The target was a histidine kinase from Hyphomicrobiales.

Target sequence: MDMNTAPIFAPPDNPCELRGDHRPVDLVFLSRQTGGDRALEEEVLRLFAKQAAMLGDDLRTLTDNEQRKRQAHTLKGAARAIGAFGLADHALQIETEPDNPAPVTALLREVGTVRDYIASLLR

Starting minibinder sequence: SPQEEEERRLERESEAQTAEIGSRAAVRIRRMWGAMGPSEEATEAQIARITRMLSVVLAPAVPPRQ

Structure prediction before any mutation:
């Protein structure tokens, strides 16, 4: 169990990095894109979670650099469209260095973080 | 080729899903903004923004060959 679900006992972190927003997805940005339509926000988040999982698996398994670059480009675009900017940055790193395997682990971890965050929002 | 046919199928599904979700969102935002909201131009611009976002989020992932 991640200790982040603990109540008020969570240790203080650097408070200048904490915002009222959720970090994995910028919900203010997403609300602006949807015009405040909560039903659309939920549907888009659900669709993105599926897309990110599929594209993440492609990036784990693909061996061709052109295909890796293409899938990373697609993930980067979708992530930016919904406000998952940290995930988009990881995808950009793979897009620019498609023959480097090192960034894939960090991207997959961020996909997991974003998906867990979305699941907590859509209970 | 079979791969090209699958790609075209995925594109059609993505476009259909974008249109379906987008049309439902358009009904809601026109209702929300219609009487007291911004101009008709601003409303249609927001609907276009929603459609563009959906098309990017739903862009088909081309299946890898290997």
């Amino acid at each position: 169990m991640d200790m982040n679900t603990a109540p008020i006992f969570a240790p203080p972190d650097n408070p200048c990095e904490l915002r009222g927003d959720h970090r994995p997805v910028d919900l203010v940005f997403l609300s602006r894109q949807t015009g405040g339509d909560r039903a659309l926000e939920e549907e888009v988040l659900r669709l993105f979670a599926k897309q990110a999982a599929m594209l993440g698996d492609d990036l784990r398994t693909l061996t061709d650099n052109e295909q890796r670059k293409r899938q990373a480009h697609t993930l980067k675009g979708a992530a930016r469209a919904i406000g998952a900017f940290g995930l988009a940055d990881h995808a950009l790193q793979i897009e620019t260095e498609p023959d480097n395997p090192a960034p894939v682990t960090a991207l997959l971890r961020e996909v997991g973080t974003v998906r867990d965050y979305i699941a907590s929002l859509l209970r | 080729s079979p791969q090209e046919e699958e790609e075209r199928r995925l594109e059609r599904e993505s476009e259909a899903q974008t249109a379906e979700i987008g049309s439902r969102a358009a009904v809601r935002i026109r209702r929300m903004w219609g009487a007291m909201g911004p101009s008709e131009e601003a409303t249609e611009a927001q609907i276009a923004r929603i459609t563009r976002m959906l098309s990017v989020v739903l862009a088909p992932a081309v299946p890898p060959r290997q």

Every structure described here, and every gain, loss or lack of change in binding, was computed rather than measured.

The first mutant had methionine in place of Gln46 and isoleucine in place of Ala59. In the starting binder, which served as the reference, Gln46 hydrogen-bonded to the backbone of target Gln33 and lay against Gly35, while the backbone of Ala59 bonded to target Gln51. The predicted consequence was greatly weakened binding. No reliable complex emerged, and the reference stayed. Methionine cannot reproduce an amide's hydrogen bonding, and a branched side chain may have disturbed the loop at position 59.

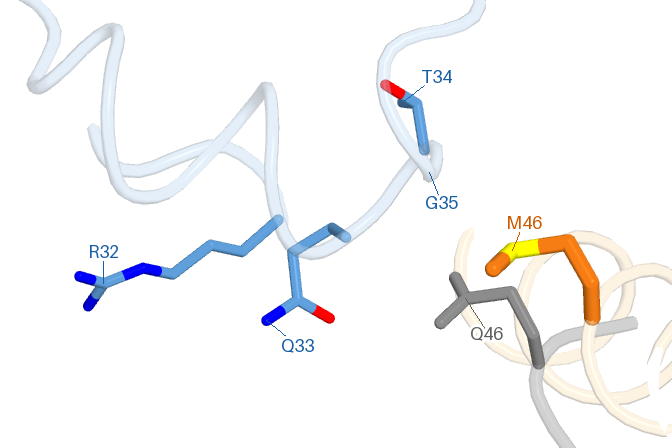
Methionine in place of binder Gln46 near target Arg32 to Gly35, with the old side chain gray, the new one orange and target residues blue. The close-ups each come from a single predicted structure, whose polar contacts are dashed; some don't hold up in repeat predictions, and the text doesn't count them.

The next mutant carried histidine in place of Arg49, methionine in place of Ile50, phenylalanine in place of Leu54 and methionine in place of Arg65. Arg49 had rested on target Gln33, and Ile50 on Thr34 and Leu40; Leu54 had grazed target Leu40 and Val44, and Arg65 had grazed Gln67. Together, the mutations were a severe setback for predicted binding. The placement became uncertain, perhaps because reshaping several neighbors spoiled the second helix's fit around target Leu40.

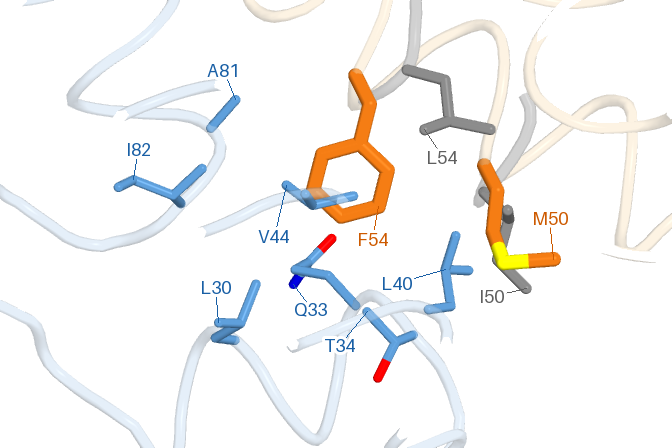
Phenylalanine in place of Leu54 and methionine in place of Ile50, near target Thr34, Leu40 and Val44.

Alanine in place of Gly22 and glycine in place of Ser23 altered two first-helix positions that had no steady contact with the target. Under these mutations, predicted affinity went up, and the mutant became the reference. Neither new residue engaged the target, but binder Leu54 settled against target Leu40, while binder Pro64 left target Leu62. The contacts offered no clear explanation. Alanine favors a helix more than glycine does, although the neighboring mutation introduced a glycine again.

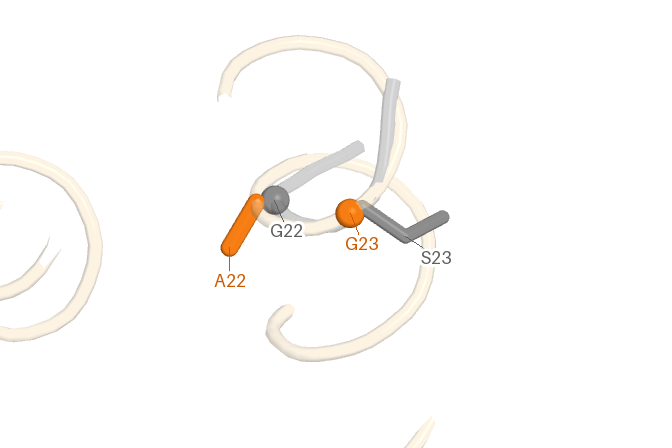
Alanine in place of Gly22 and glycine in place of Ser23, with no target residue close enough to draw.

Histidine in place of Met53 was combined with tyrosine in place of Gln66. Met53 had nestled against target Val44 and Ala81, whereas Gln66 had no lasting partner. Relative to the reference, computed binding deteriorated sharply. The model could not place the binder with confidence. A rigid, polar ring probably suited this nonpolar patch less well than flexible methionine.

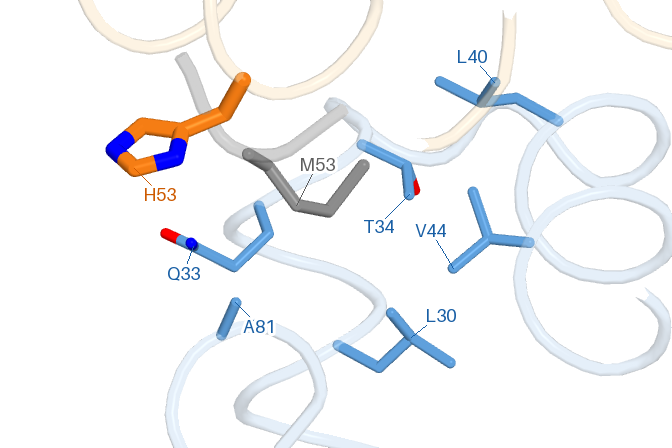
Histidine in place of Met53, laid onto the reference pose near target Leu40, Val44 and Ala81.

Another mutant had proline in place of Glu40 and proline in place of Ala61. Binder Glu40 had made no steady contact, and Ala61 had brushed target Leu55 and Gln71. With this pair, the target was expected to be held about equally tightly, so the reference was retained. Pro40 remained clear of the target, and Pro61 only skimmed target Met54, Asp58 and Gln71. Both sites apparently tolerated proline's restricted backbone.

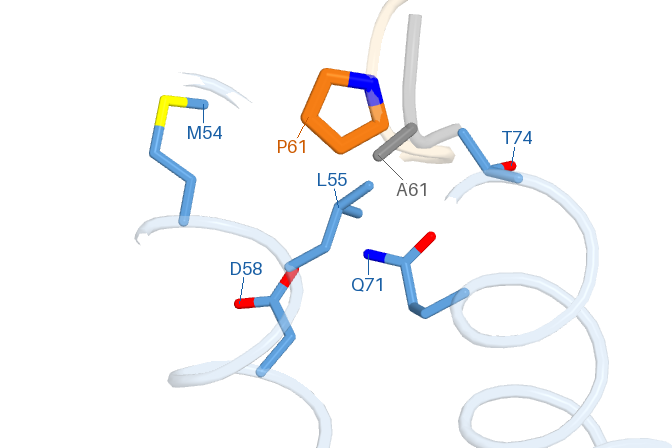
Proline in place of Ala61, near target Met54, Leu55, Asp58 and Gln71.

Lysine in place of Arg24 and glutamate in place of Arg49 removed an arginine that formed a salt bridge with target Glu43 and another that leaned on target Gln33. These mutations weakened predicted binding and were set aside. Neither replacement kept a steady contact, though binder Ala61 gained one with target Leu55. Lysine preserved the positive charge, so the bridge may have depended on arginine's longer reach and broad guanidinium group.

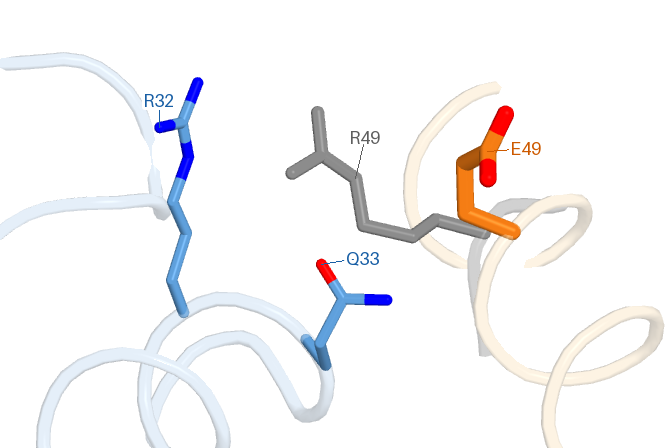
Glutamate in place of Arg49, beside target Arg32 and Gln33.

Lysine in place of Arg28 came with valine in place of Gln46. Arg28 had lain across target Asp37 and Ala39, pairing its charge with Asp37; Gln46 had touched target Gly35 and bonded to the backbone of Arg32 and Gln33. The computed result was much weaker binding. Lys28 kept the salt bridge but lost the packing, Val46 merely grazed target Gly35, and binder Leu54 came away from target Leu40. Preserving the charge pair was not enough, possibly because valine could not supply the lost hydrogen bonds.

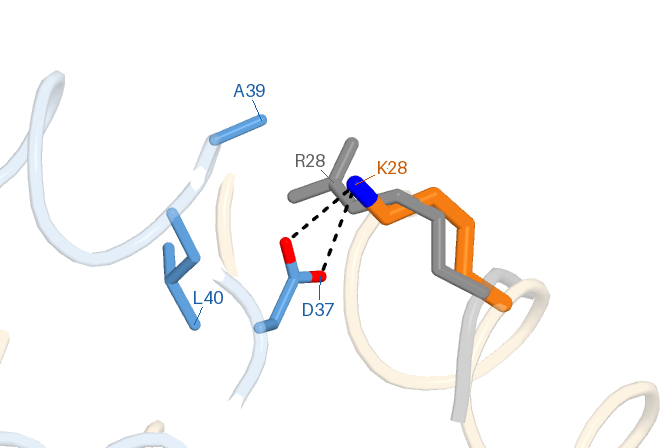
Lysine in place of Arg28, near target Asp37, Ala39 and Leu40.

The following mutant had valine in place of Ile29, tryptophan in place of Ile50, threonine in place of Leu58 and glycine in place of Ala59. On the target, Ile29 had touched Gly35, Ile50 had covered Thr34 and Leu40, Leu58 had met Leu47, and Ala59 had bonded through its backbone to Gln51. This set was a major setback for modelled binding. The binder shifted: Trp50 lay against target Asp37 and Leu40, Val29 lost contact, and Thr58 and Gly59 only brushed their old partners. Binder Leu54 reached target Glu43, but Ile21, Arg24 and Ala25 all lost their hold. The bulky tryptophan may have displaced the first helix.

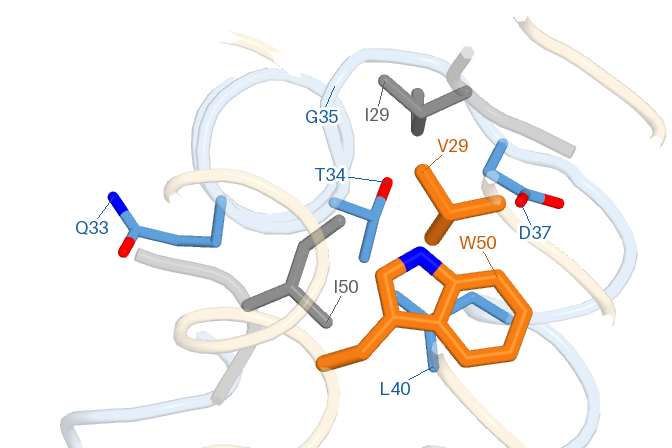
Tryptophan in place of Ile50 and valine in place of Ile29, near target Thr34, Gly35, Asp37 and Leu40.

Asparagine in place of Arg24 and glycine in place of Leu54 changed residues that had engaged target Glu43 and Leu40, respectively. Under this pair, predicted affinity fell steeply. No dependable binding arrangement was found. Asparagine is short and uncharged, while glycine offers no nonpolar side chain and destabilizes helices, so either could have contributed.

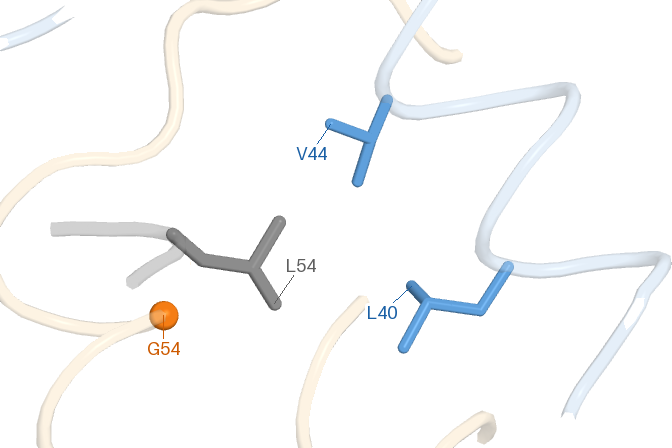
Glycine in place of Leu54, laid onto the reference pose beside target Leu40 and Val44.

Phenylalanine in place of Trp33 was paired with isoleucine in place of Thr51. Binder Trp33 had rested against target Gly35, and Thr51 had no steady target contact. Compared with the reference, modelled binding deteriorated greatly. The complex was too uncertain to inspect. Glycine leaves its backbone exposed, and tryptophan's large ring may have covered that surface better than a smaller side chain could.

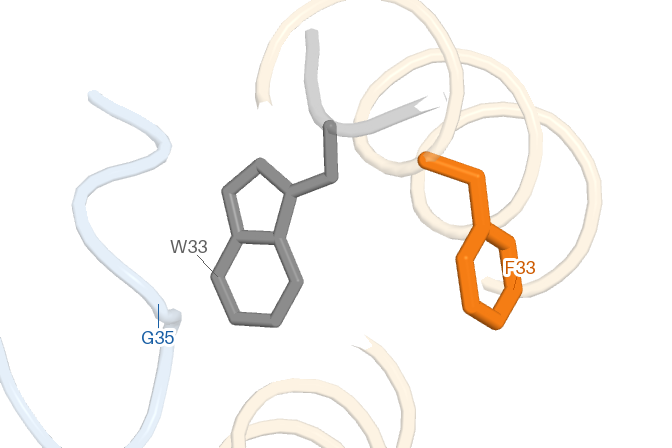
Phenylalanine in place of Trp33, laid onto the reference pose beside target Gly35.

Methionine in place of Ile21 and glutamate in place of Ala25 changed the binder residues lying against target Glu43 and Leu40, respectively. With these mutations, the target was predicted to be held far more weakly. The binder found no convincing position. Glutamate plausibly brought too much bulk and charge to a nonpolar contact flanked by target Asp37 and Glu43.

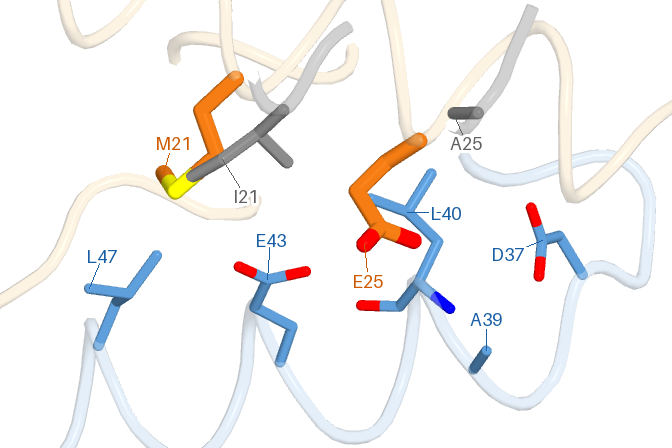
Glutamate in place of Ala25 and methionine in place of Ile21, laid onto the reference pose near target Asp37, Leu40 and Glu43.

A further mutant combined aspartate in place of Ala25, glutamine in place of Arg49, isoleucine in place of Leu54 and tyrosine in place of Pro64. Ala25 and Leu54 had both met target Leu40, Arg49 had met Gln33, and Pro64 had grazed Arg70. The combination greatly weakened computed binding. No trustworthy complex resulted. An acid at binder position 25 was again a suspect, though its effect could not be separated from the others.

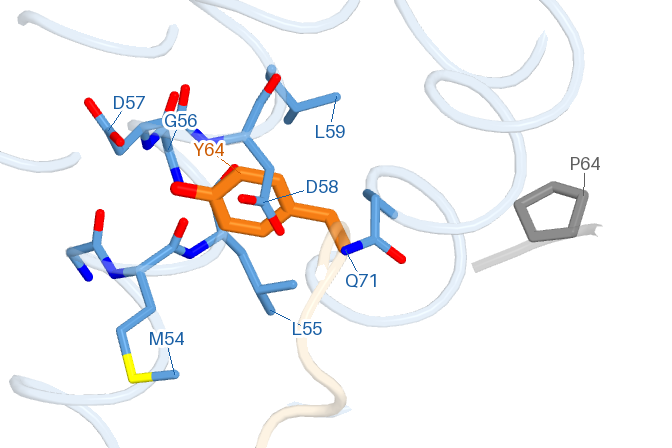
Tyrosine in place of Pro64, laid onto the reference pose near target Met54, Leu55, Asp58 and Gln71.

Next came histidine in place of Gln17, leucine in place of Ile29, phenylalanine in place of Leu54 and alanine in place of Pro64. Ile29 and Leu54 had sat against target Gly35 and Leu40, while Gln17 and Pro64 had lightly touched target Leu47 and Arg70. The predicted consequence was a large loss of binding. The docking was unresolved. Since larger, smaller and differently branched residues at position 54 had all accompanied losses, leucine's particular shape may have mattered.

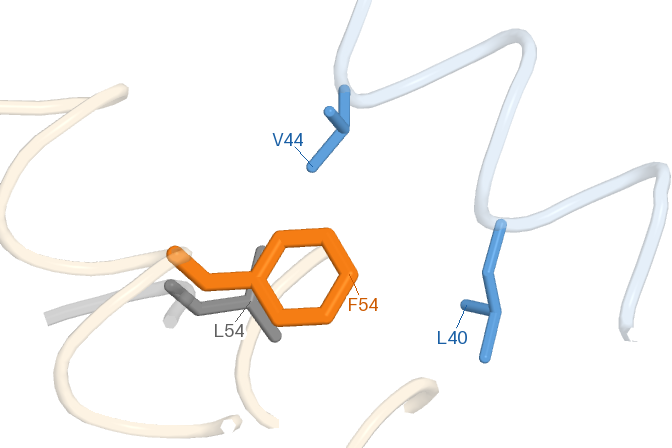
Phenylalanine in place of Leu54, beside target Leu40 and Val44.

Arginine in place of Ile21 was joined by lysine in place of Arg28, lysine in place of Arg49 and proline in place of Ala61. On the target, the original residues had contacted Glu43, the Asp37 and Ala39 pair, Gln33 and, faintly, Leu55 and Gln71, in that order. These mutations were a serious setback for expected binding. No credible pose remained. Proline at 61 had been tolerated before, so suspicion fell on the others, which may have preserved or added charge at the expense of fit.

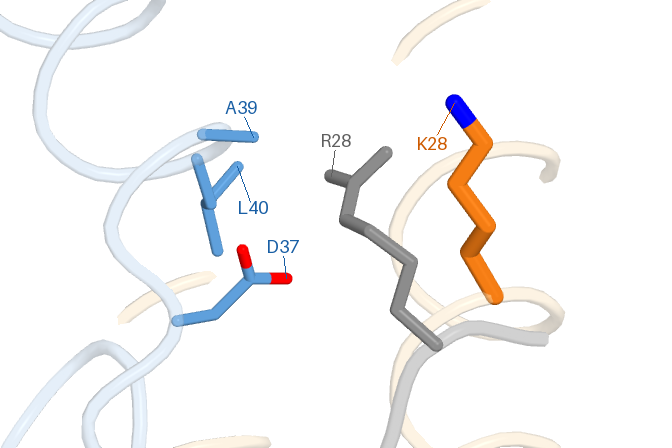
Lysine in place of Arg28, laid onto the reference pose near target Asp37, Ala39 and Leu40.

Another mutant had leucine in place of Arg28, lysine in place of Ile50, glutamate in place of Val57 and valine in place of Leu58. Arg28 had bridged to target Asp37, Ile50 had covered Thr34 and Leu40, and Leu58 had met Leu47; Val57 had skimmed target Leu47, Gln51, Ala78, Ala81 and Ile82. Under these mutations, modelled affinity dropped sharply. The binder could not be reliably placed. Removing a salt bridge while pushing charges into largely nonpolar surroundings was a likely cause.

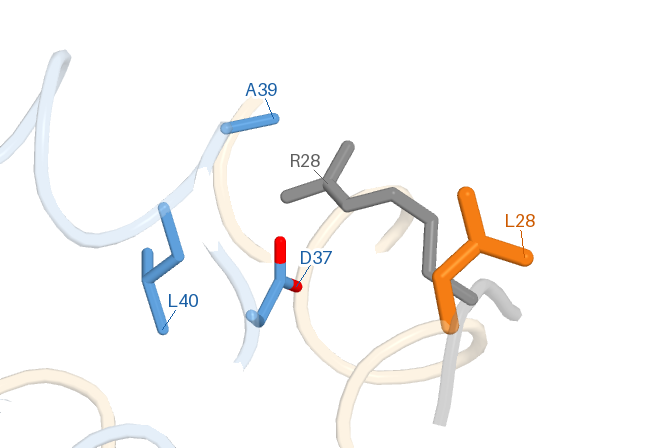
Leucine in place of Arg28, laid onto the reference pose near target Asp37, Ala39 and Leu40.

Methionine in place of Arg28 and leucine in place of Gln46 replaced the polar partners of target Asp37 and of the target backbone at Arg32 and Gln33. Against the reference, predicted binding deteriorated severely. The model settled on no clear complex. Both new side chains could offer packing, but neither could form the polar bonds that probably anchored this region.

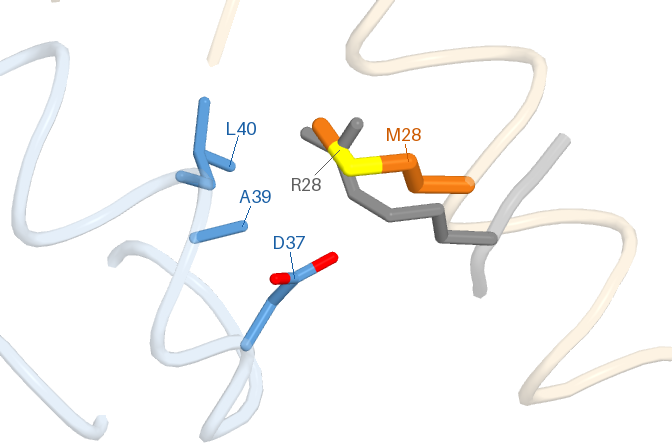
Methionine in place of Arg28, near target Asp37, Ala39 and Leu40.

Glutamate in place of Ile21 and proline in place of Arg24 accompanied phenylalanine in place of Arg49 and isoleucine in place of Met53. Ile21 and Arg24 had engaged target Glu43, Arg49 had touched Gln33, and Met53 had lain against Val44 and Ala81. With this set, the target was expected to be held much more weakly. The bound arrangement was uncertain. Among several possible causes, binder Glu21 could have repelled target Glu43, and proline could have broken the first helix.

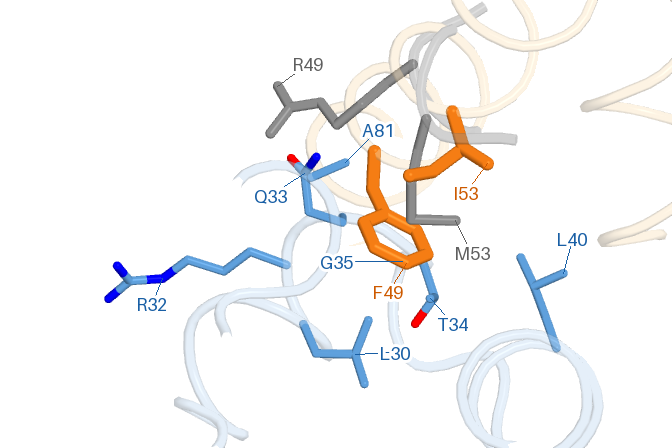
Isoleucine in place of Met53 and phenylalanine in place of Arg49, laid onto the reference pose near target Gln33, Thr34, Leu40 and Ala81.

Leucine in place of Trp33 and threonine in place of Gln46 changed two residues that lay against target Gly35, with Gln46 also bonding to the nearby target backbone. The pair weakened computed binding by a wide margin. Leu33 made no steady contact, Thr46 only brushed target Gly35, and binder Arg49 lost target Gln33. Threonine is polar but was presumably too short to substitute for glutamine.

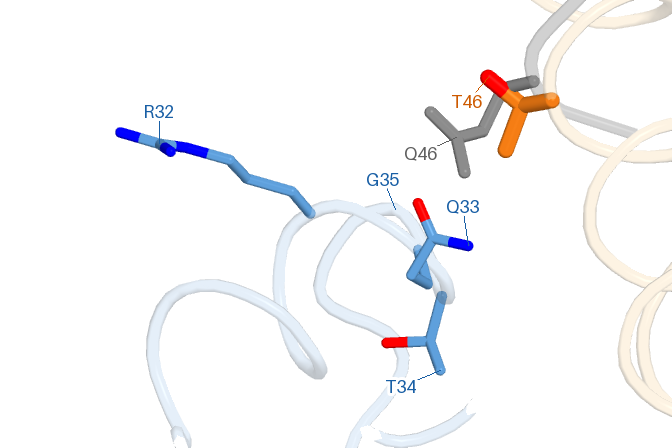
Threonine in place of Gln46, near target Arg32, Gln33, Thr34 and Gly35.

The next mutant carried valine in place of Ile21, alanine in place of Val56, proline in place of Ala61 and leucine in place of Arg65. Ile21 had rested on target Glu43, and Val56 on Gly77 and Ala81; Ala61 had grazed target Leu55 and Gln71, and Arg65 had no steady partner. The predicted consequence was strengthened binding, and this mutant became the reference. Val21 kept its contact, while Ala56 touched the target only lightly. Pro61 now pressed against target Met54, Leu65 lay along target Asp64 and Gln67, and the backbone of binder Pro63 bonded to Gln67. A better-seated tail may explain the gain, but no single mutation could be credited, and Pro61 had earlier appeared in a neutral pair.

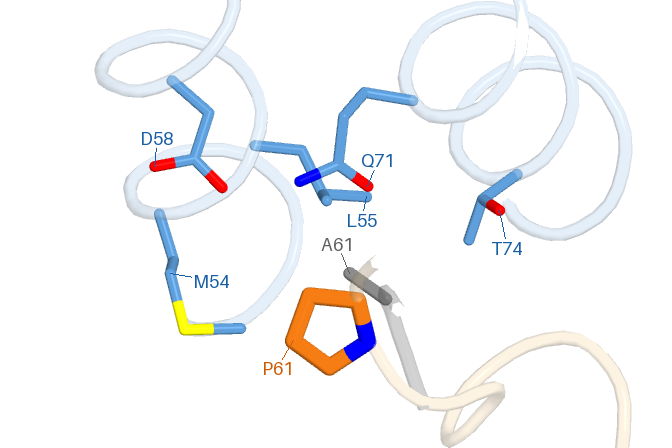
Proline in place of Ala61, near target Met54, Leu55, Asp58 and Gln71.

That mutant was the best design overall. It carried Val21, Ala22, Gly23, Ala56, Pro61 and Leu65, had a confidently modelled interface, and was predicted to bind better than the starting design.

Final sequence: SPQEEEERRLERESEAQTAEVAGRAAVRIRRMWGAMGPSEEATEAQIARITRMLSAVLAPPVPPLQ

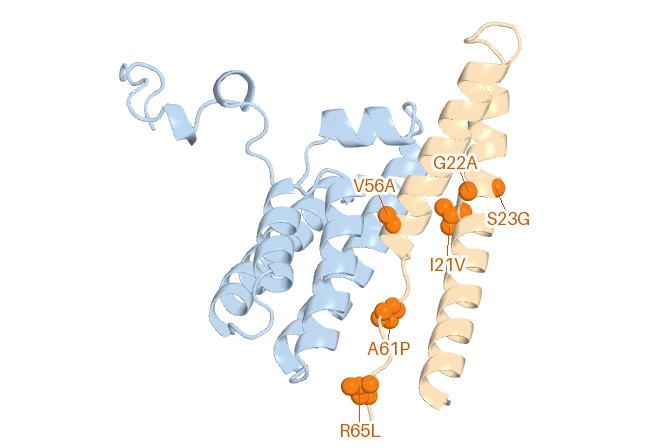
The final complex, with the target pale blue, the binder pale orange and side chains that differ from the start shown as orange spheres.

For this target, the predictions favored a nonpolar core bordered by well-fitted polar groups. Binder Ala25, Ile50 and Met53 gathered around target Leu40, with Met53 extending to Val44 and Ala81, while binder Val57 and Leu58 covered target Leu47. At the border, the favored residues were arginines at 24 and 28 for target Glu43 and Asp37, a branched nonpolar residue at 21, glutamine at 46 for the backbone of target Gln33, and arginine at 49 alongside it. The tail added backbone hydrogen bonds from Ala59, Val62 and Pro63 to target Gln51, Gln71 and Gln67, with packing from Pro61 and Leu65. Binder Glu7 also paired with target Arg70.

The predictions disfavored mutants that put charges or large rings into the core, shortened or neutralized the arginines, or replaced Gln46, Trp33 or Leu54. Because mutations always came in groups, these preferences remained inferences. The computed gains came with the central contacts preserved, modest changes at their edges and, in the final design, closer packing of the tail.